Designing a minibinder against L-carnitine dehydrogenase

The target was L-carnitine dehydrogenase from Pleomorphomonadaceae.

Target sequence: MTFPVPFVSAPASLESAWIDYNGHLNVAYYHVLFDRAVDDLFATLGLGPSYASRRRLSTFTVEAHVCYLAEVPVDSIVTVSSQLLAADPKRMHLFQEMHSVGSGTLHATCESLSLHVDLERRRACDYPPEIRQNIEMLLTAHAGLPVPERTGRSIALKKA

Starting binder sequence: HDDDRASISISMRKIGDNEVEVTLRFRTASKDPEAVRAFREQAREALQYFVARHGPAALAYLD

Backbone model:
């Protein structure tokens, strides 16, 4: 499987329920958009609802840091790019950017840490070999991307 | 390093045998009290989403 570099989710419009009384995206729903984009990326790795149903293994975000750089007006169409910065046997460290379609305005960034969990035992666990291989290929594909300026502010993988 | 106007950080960690800490930190450069109050309320909403969506990981043990 080949991976886009970086991965970019399909353009999305904003839901009216997400808009504050000033006509801009409520900051909570930036998290929803970033979280959905993580799911889009993880689907390409073989992760997601079908994986959880069949294997009883899933992924959850345990740390997220969002920087809000520009307001998103209600009529905006946005994309989210996702870059895998690092991974270990149980975790992935991600960096994402939200941009307006057309103008290219950078609205926000998100740095996050994802944890792989055994749903039956309720414990962190290693990725299965086939998933680990996909993660390693994604890391290799993204290795040539610039390190974003906003990385490492509060999130990092500890060396094992 | 004042390269962003506002941020929200949310984290979960195990802090004991049956204890999990959920932390919300937010920062704004605004000096308008009403804008600060609005941002704080929206940060609480972000925390509610995060816990609802990712809360099961709070019970996971990190090695």
């Amino acid at each position: 499987m080949t991976f886009p570099v970086p991965f970019v989710s399909a353009p999305a419009s904003l839901e009216s329920a997400w808009i504050d009384y000033n006509g801009h995206l409520n900051v909570a729903y930036y998290h929803v958009l970033f979280d959905r984009a993580v799911d889009d990326l993880f689907a390409t790795l073989g992760l997601g609802p079908s994986y959880a149903s069949r294997r009883r293994l899933s992924t959850f975000t345990v740390e997220a840091h969002v920087c809000y750089l520009a307001e998103v007006p209600v009529d905006s169409i946005v994309t989210v790019s996702s870059q895998l910065l690092a991974a270990d046997p149980k975790r992935m460290h991600l960096f994402q950017e939200m941009h307006s379609v057309g103008s290219g305005t950078l609205h926000a960034t998100c740095e996050s840490l994802s944890l792989h969990v055994d749903l039956e035992r309720r414990r962190a666990c290693d990725y299965p070999p086939e998933i680990r291989q996909n993660i390693e290929m994604l890391l290799t594909a993204h290795a040539g991307l610039p390190v974003p300026e906003r990385t490492g502010r509060s999130i990092a993988l500890k060396k094992a | 390093h004042d390269d962003d106007r506002a941020s929200i950080s949310i984290s979960m960690r195990k802090i004991g045998d049956n204890e999990v800490e959920v932390t919300l930190r937010f920062r704004t450069a605004s000096k308008d009290p009403e804008a600060v109050r609005a941002f704080r309320e929206q940060a609480r909403e972000a925390l509610q989403y995060f816990v609802a969506r990712h809360g099961p990981a709070a019970l996971a043990y990190l090695d």

All structures and binding outcomes here were computed predictions, not measurements.

1. The first variant was A38Q, at a position in the binder's helix where alanine had no lasting contact with the target. The mutation was expected to leave affinity essentially intact. The glutamine reached target Y21, resting against it and forming a hydrogen bond, but this apparently added little. The starting sequence remained the working design.

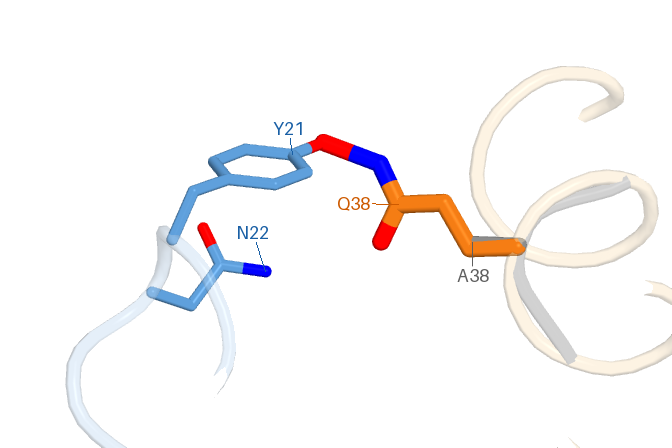
Binder mutation A38Q, with the old side chain in gray, the new one in orange, and target Y21 and N22 in blue. Here and below, any dashes link polar atoms that lie close in one sampled model; some don't hold up in repeat predictions, and the text doesn't count them.

2. P56T + A60I changed the far end of the helix, where the proline lay against target F60 and the alanine against target V117 and R123. Our model suggested that the pair hindered recognition of the target. The threonine made no consistent contact, and the isoleucine met target R122 instead. Binder Y61 picked up target F60 and V117, perhaps without making up for the original fit.

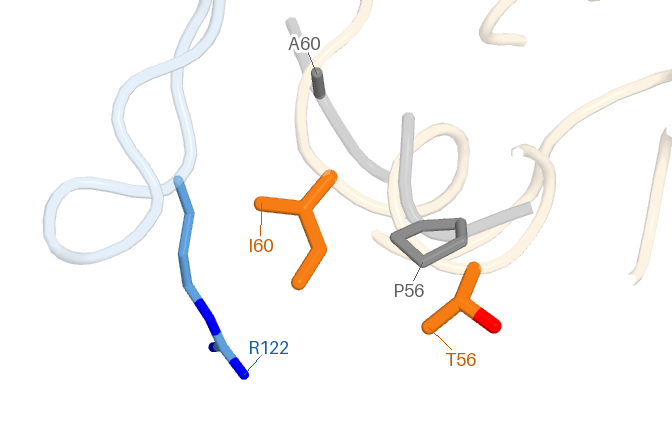
A60I + P56T with target R122, the old binder overlaid on the new pose.

3. E45M replaced a helix glutamate that hydrogen-bonded to target N26 and Y29 and leaned on target A28 and Y29. With methionine introduced, the prediction was no real shift in binding. The new side chain simply rested on target N26, suggesting that the hydrogen bonds were dispensable. The mutation was set aside.

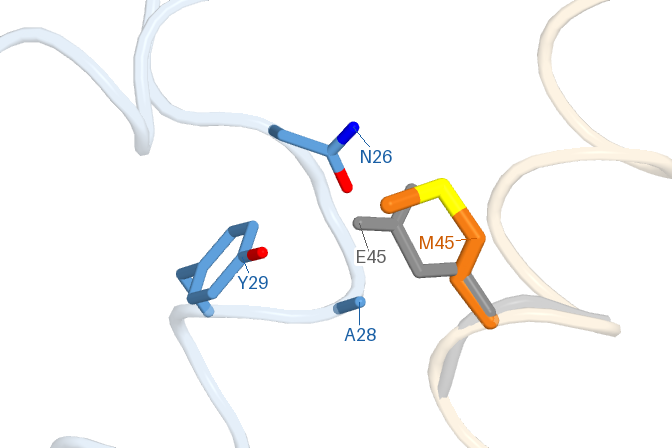
E45M beside target N26, A28 and Y29.

4. F39N + E45Q + Y49R altered that glutamate along with two aromatic residues of the helix. Binder F39 sat against target V27 and Y68, while binder Y49 covered target H31, V32 and D35 and hydrogen-bonded to the aspartate. The model flagged a possible large loss of affinity. The asparagine fell out of contact, the glutamine kept a bond to target N26, and the arginine moved to target A28 and Y29. Lost aromatic packing was a likely cause, though no single mutation could be blamed.

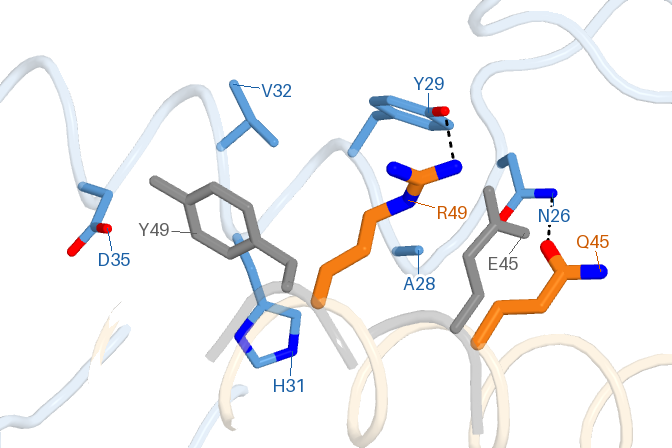
Y49R + E45Q with target N26, A28, Y29, H31, V32 and D35.

5. I8M lay in the binder's first strand, which paired with a target strand. The isoleucine touched target H31 and Y68, and its backbone bonded to that of target V66. The swap made for an essentially unchanged binder in the prediction and was not kept. Methionine preserved all these contacts, so one hydrophobic side chain seemed to serve about as well as the other.

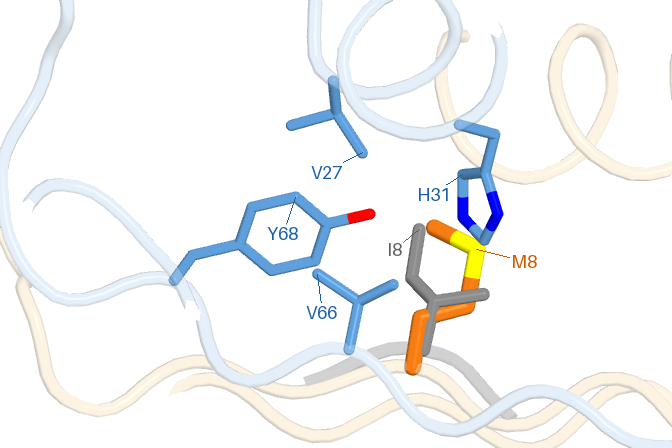
I8M among target V27, H31, V66 and Y68.

6. D3N + M12S + F39Y spanned the binder's opening loop, first strand and helix. The aspartate formed a salt bridge with target R150, the methionine shared a backbone hydrogen bond with target V62, and the phenylalanine met target V27 and Y68. Together the mutations were expected to lower affinity sharply. The backbone bond survived, but the salt bridge disappeared and binder Y39 lost touch with target Y68. Either loss could have mattered; the added hydroxyl may have suited that hydrophobic spot poorly.

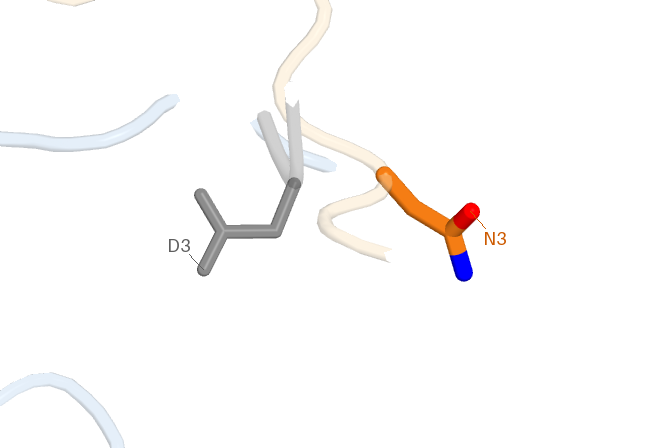
D3N, with the old binder overlaid on the new pose and no target residue near enough to draw.

7. F50Q + L59D put polar residues into the helix where phenylalanine had lain against target T61 and V62 and leucine had grazed target R122. Our model suggested that recognition was largely unaffected. The glutamine only brushed target T61 and A64, while the aspartate formed a salt bridge with target R122. A loss and a gain may have cancelled, or both may have been small. The working design stayed as it was.

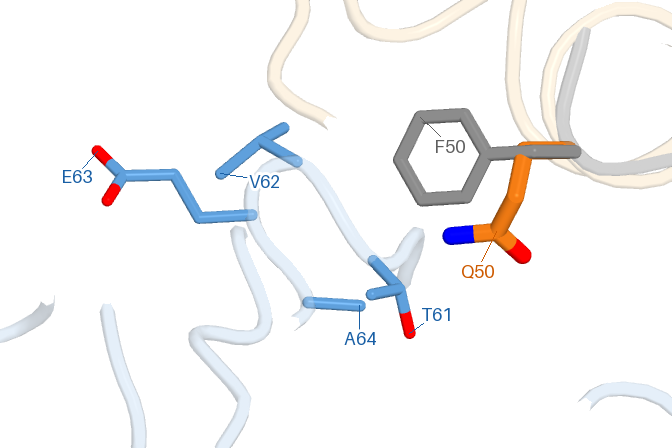
F50Q next to target T61, V62, E63 and A64.

8. I10V + F39Y shortened a strand residue whose backbone bonded to target A64, and again changed the ring that met target V27 and Y68. Introducing the pair brought a steep decline in predicted binding. Valine kept the backbone bond, while tyrosine once more held on to target V27 but not Y68. The repeat cast suspicion on F39Y, although it had not been tested alone.

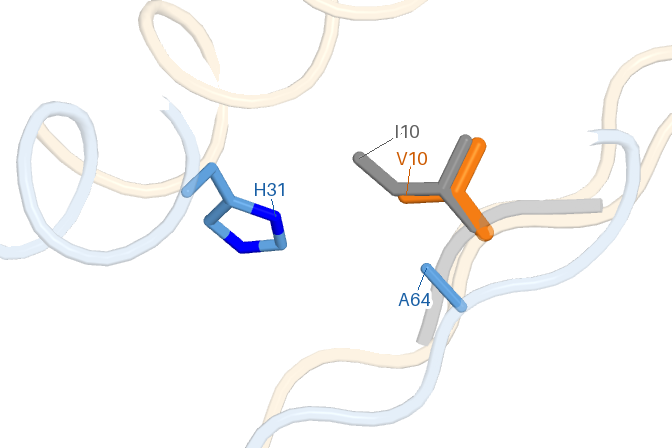
I10V near target H31 and A64.

9. R5I + A6G + E45M combined the earlier methionine swap with changes at the start of the binder's strand. The arginine hydrogen-bonded to the backbone of target L69, the alanine touched and backbone-paired with target Y68, and the glutamate bonded to target N26 and Y29. The model flagged a possible affinity gain, and this became the working design. Binder I5 lay along target Y68, L69, A70 and E71, and both it and binder G6 made backbone bonds to target Y68. Since E45M alone had been neutral, a snugger strand end was the likelier explanation.

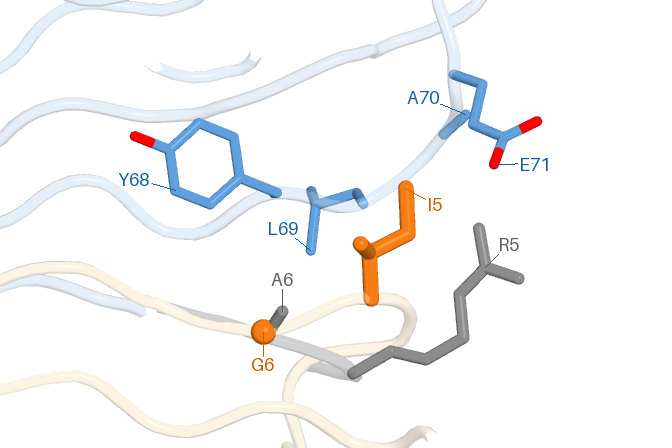
R5I + A6G alongside target Y68, L69, A70 and E71.

10. Y61A removed a ring at the end of the helix, where the tyrosine touched target R123 and made backbone bonds to target R122 and A124. It made for a binder of about the same computed strength and was not adopted. Alanine fitted against target V117 and R123 and kept the bond to target A124, so the large side chain appeared unnecessary.

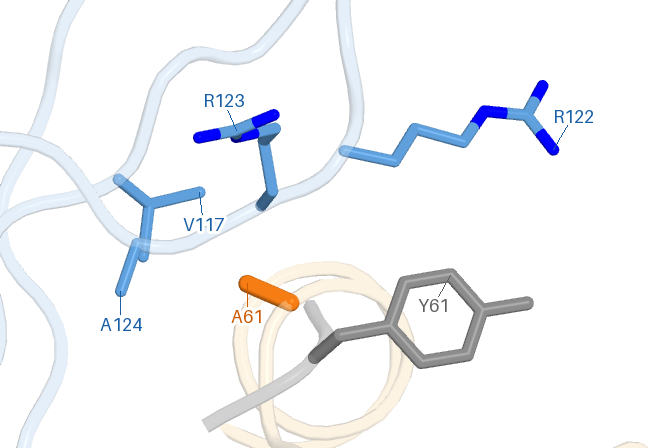
Y61A with target V117, R122, R123 and A124.

11. I8T placed a small polar residue where the strand isoleucine contacted target H31 and Y68. The mutation was expected to raise affinity, and it joined the working design. Threonine hydrogen-bonded to both target residues while retaining the packing against Y68 and the backbone bond to target V66. Its branched shape suits a strand, and its hydroxyl probably satisfied polar groups on those rings as neither isoleucine nor methionine could.

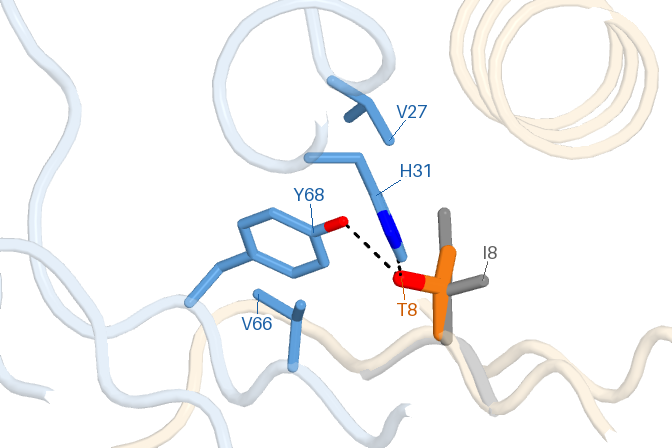
I8T among target V27, H31, V66 and Y68.

12. D4E + A38Q lengthened two side chains. The loop aspartate touched target L69 and formed a salt bridge with target R150, and the helix alanine by now rested on target Y21. Our model suggested no real effect on recognition, and neither mutation was kept. The glutamate switched to target C67 and R153, apparently trading one salt bridge for an equivalent one, while the glutamine only skimmed target Y21 and N22.

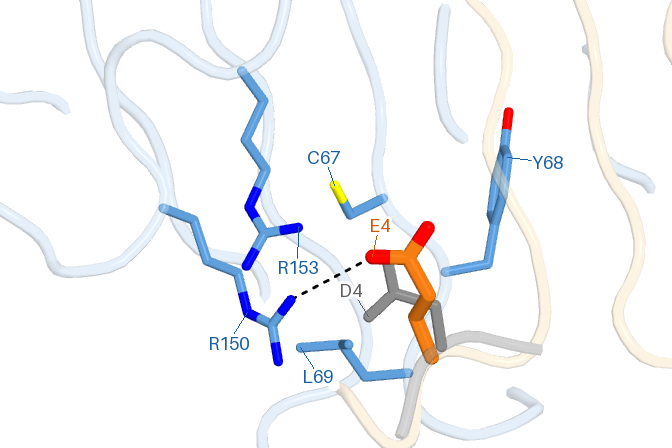
D4E with target C67, Y68, L69, R150 and R153.

13. A57Y + Y61A in effect moved a tyrosine back by one helical turn. Beforehand, binder A57 touched target F60 and binder Y61 touched target L115. Introducing both gave an improvement in predicted binding, and both were carried forward. Binder Y57 spanned target F60 and L119, while binder A61 settled against target F60 and V117 and bonded to the backbone of target A124. This hydrophobic patch seemed better covered. The earlier neutral result for Y61A pointed toward the new tyrosine, though the alanine may have made room for it.

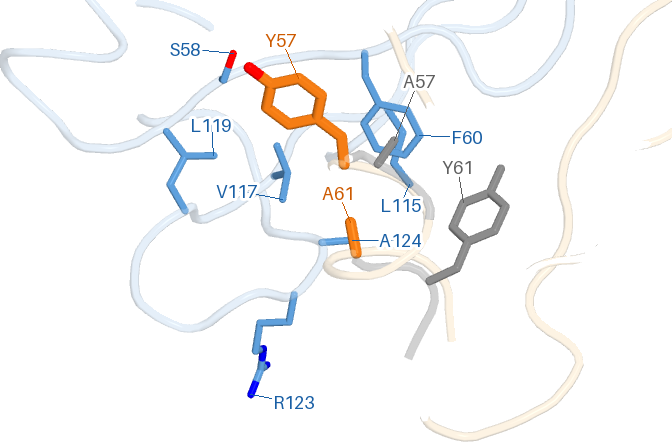
A57Y + Y61A with target residues including F60, L115, V117 and L119, the old binder overlaid on the new pose.

14. S7A + F39L + M45F changed a strand serine that only skirted target H65 through Y68, the phenylalanine on target V27 and Y68, and the methionine on target N26. The model flagged a possible affinity loss. The alanine was as loosely engaged as the serine, but the leucine lost target Y68 and scarcely reached V27, and binder F45 made only glancing contact. The result again fitted a preference for phenylalanine at binder position 39, without isolating it.

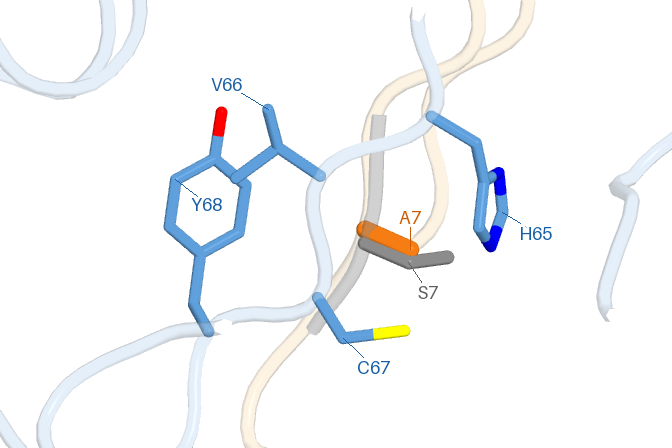
S7A opposite target H65, V66, C67 and Y68.

15. G6D + Q42E + A43L involved both strand and helix. The glycine paired with the backbone of target Y68, and the alanine lightly touched target V27. The glutamine lay against target N26 and V27, hydrogen-bonding to the latter's backbone and to target D20. The combination made for a far worse binder in the prediction. The pose moved and the strand pairing slipped, with binder T8 now bonding to the backbone of target Y68 and binder I10 to that of target V66. Binder D6 and L43 had no stable contacts, and binder E42 put a negative charge beside target D20. Both the slippage and the repulsion plausibly contributed.

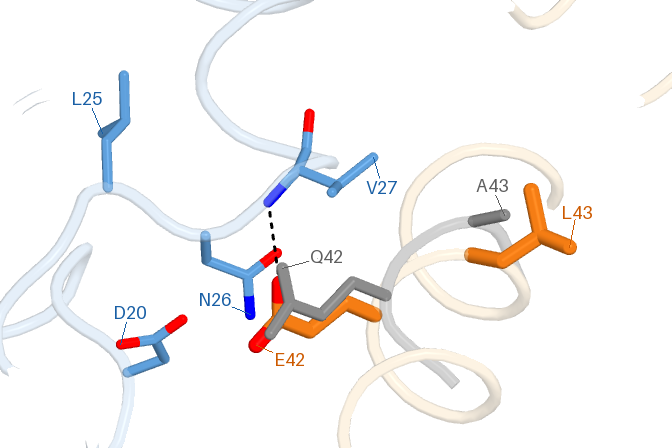
Q42E + A43L near target D20, L25, N26 and V27.

16. S11H enlarged a strand residue that sat against target E63. It was expected to leave affinity about where it was, and the working design kept its serine. Histidine added a hydrogen bond to the same glutamate, but such bonds compete with water, which may explain the lack of benefit.

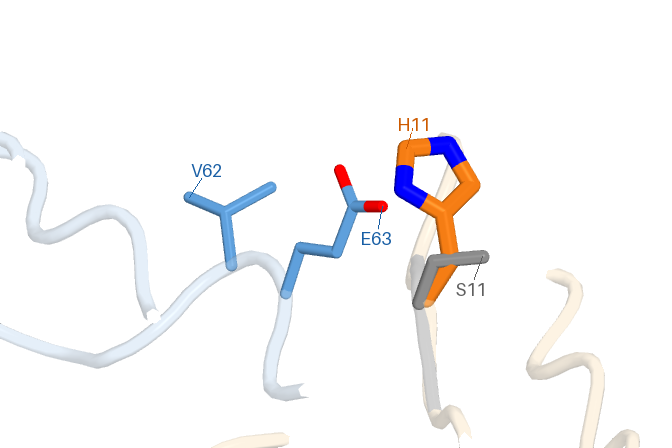
S11H beside target V62 and E63.

17. I10Y put a ring on the strand where isoleucine touched target H31 and paired with the backbone of target A64. Our model suggested that it hindered recognition. Tyrosine retained those interactions and added packing against target T61 and A64, so the contacts did not explain the decline. Crowding was one possibility.

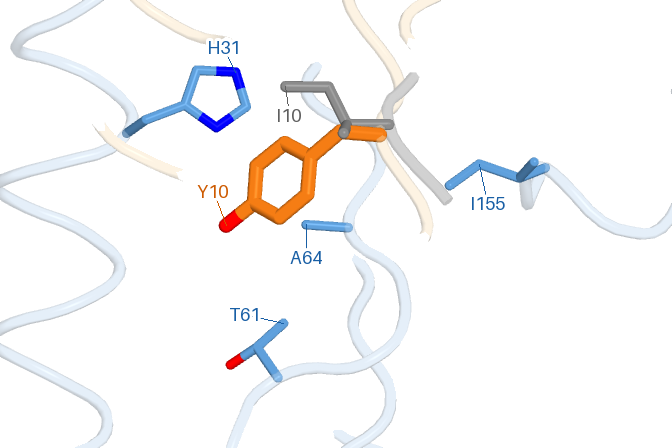
I10Y with target H31, T61, A64 and I155.

18. S7D + T8M + A46V changed the loosely engaged strand serine, the threonine bonded to target H31 and Y68, and a helix alanine nestled against target A28 and H31. Introducing them brought a decline in predicted binding. The aspartate gained contact with target C67 and the valine with target V27, but methionine gave up the threonine's side-chain hydrogen bonds, and binder D4 lost its salt bridge to target R150. Given the earlier gain from I8T, the missing hydroxyl was a likely contributor.

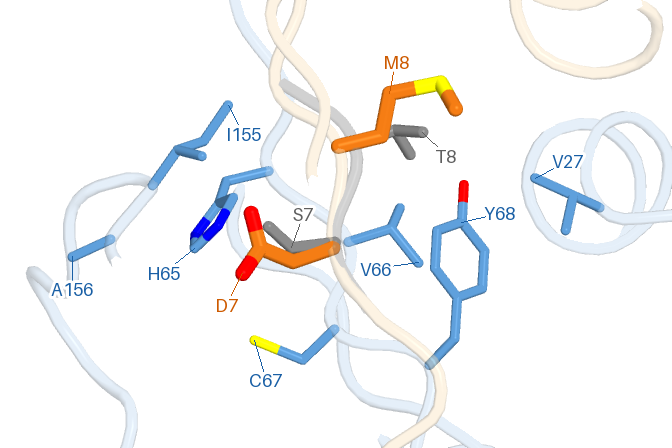
T8M + S7D with target residues including V27, H65, V66, C67 and Y68.

The best design overall was variant 13, which carried R5I + A6G + I8T + E45M + A57Y + Y61A. It was predicted to bind far better than the starting design, and its interface was modeled with confidence.

Final binder sequence: HDDDIGSTSISMRKIGDNEVEVTLRFRTASKDPEAVRAFREQARMALQYFVARHGPYALAALD

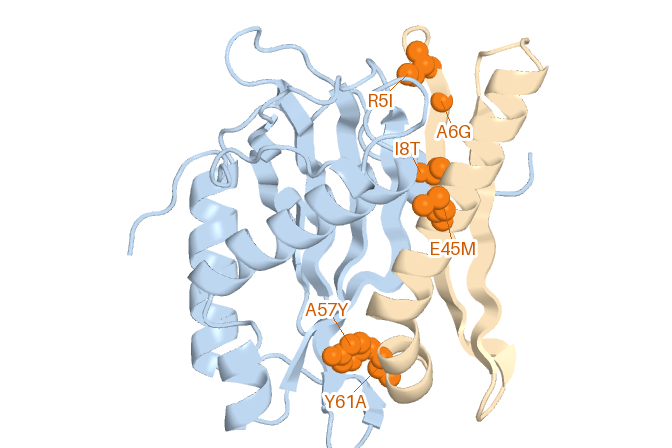
The whole final complex, with the target in pale blue, the binder in pale orange, and side chains that differ from the start as orange spheres.

The predictions favored a binder that paired a strand with the target's own, through backbone bonds from binder positions 5, 6, 8, 10 and 12 to target Y68, V66, A64 and V62. Along that strand they preferred isoleucine at 5 together with glycine at 6, and isoleucine over tyrosine at 10. The clearest single gain came from threonine at 8, whose hydroxyl could reach target H31 and Y68.

On the binder's helix, they favored phenylalanine at 39 against target V27 and Y68: every variant that replaced it fared worse, though each carried other mutations too. Tyrosine at 57 with a small residue at 61 suited the hydrophobic patch around target F60. The best design also retained binder Q42 beside target D20, and binder Y49, R53 and H54 around target D35, although none of these was tested separately. Binder positions 11, 38 and 45 were tolerant, and hydrogen bonds there bought little.

The modeled results argued against disturbing binder F39, putting a bulky ring at 10 or removing the hydroxyl at 8. On the evidence of combined mutations, they also discouraged acidic residues at binder positions 6 and 42, arginine at 49, and P56T + A60I.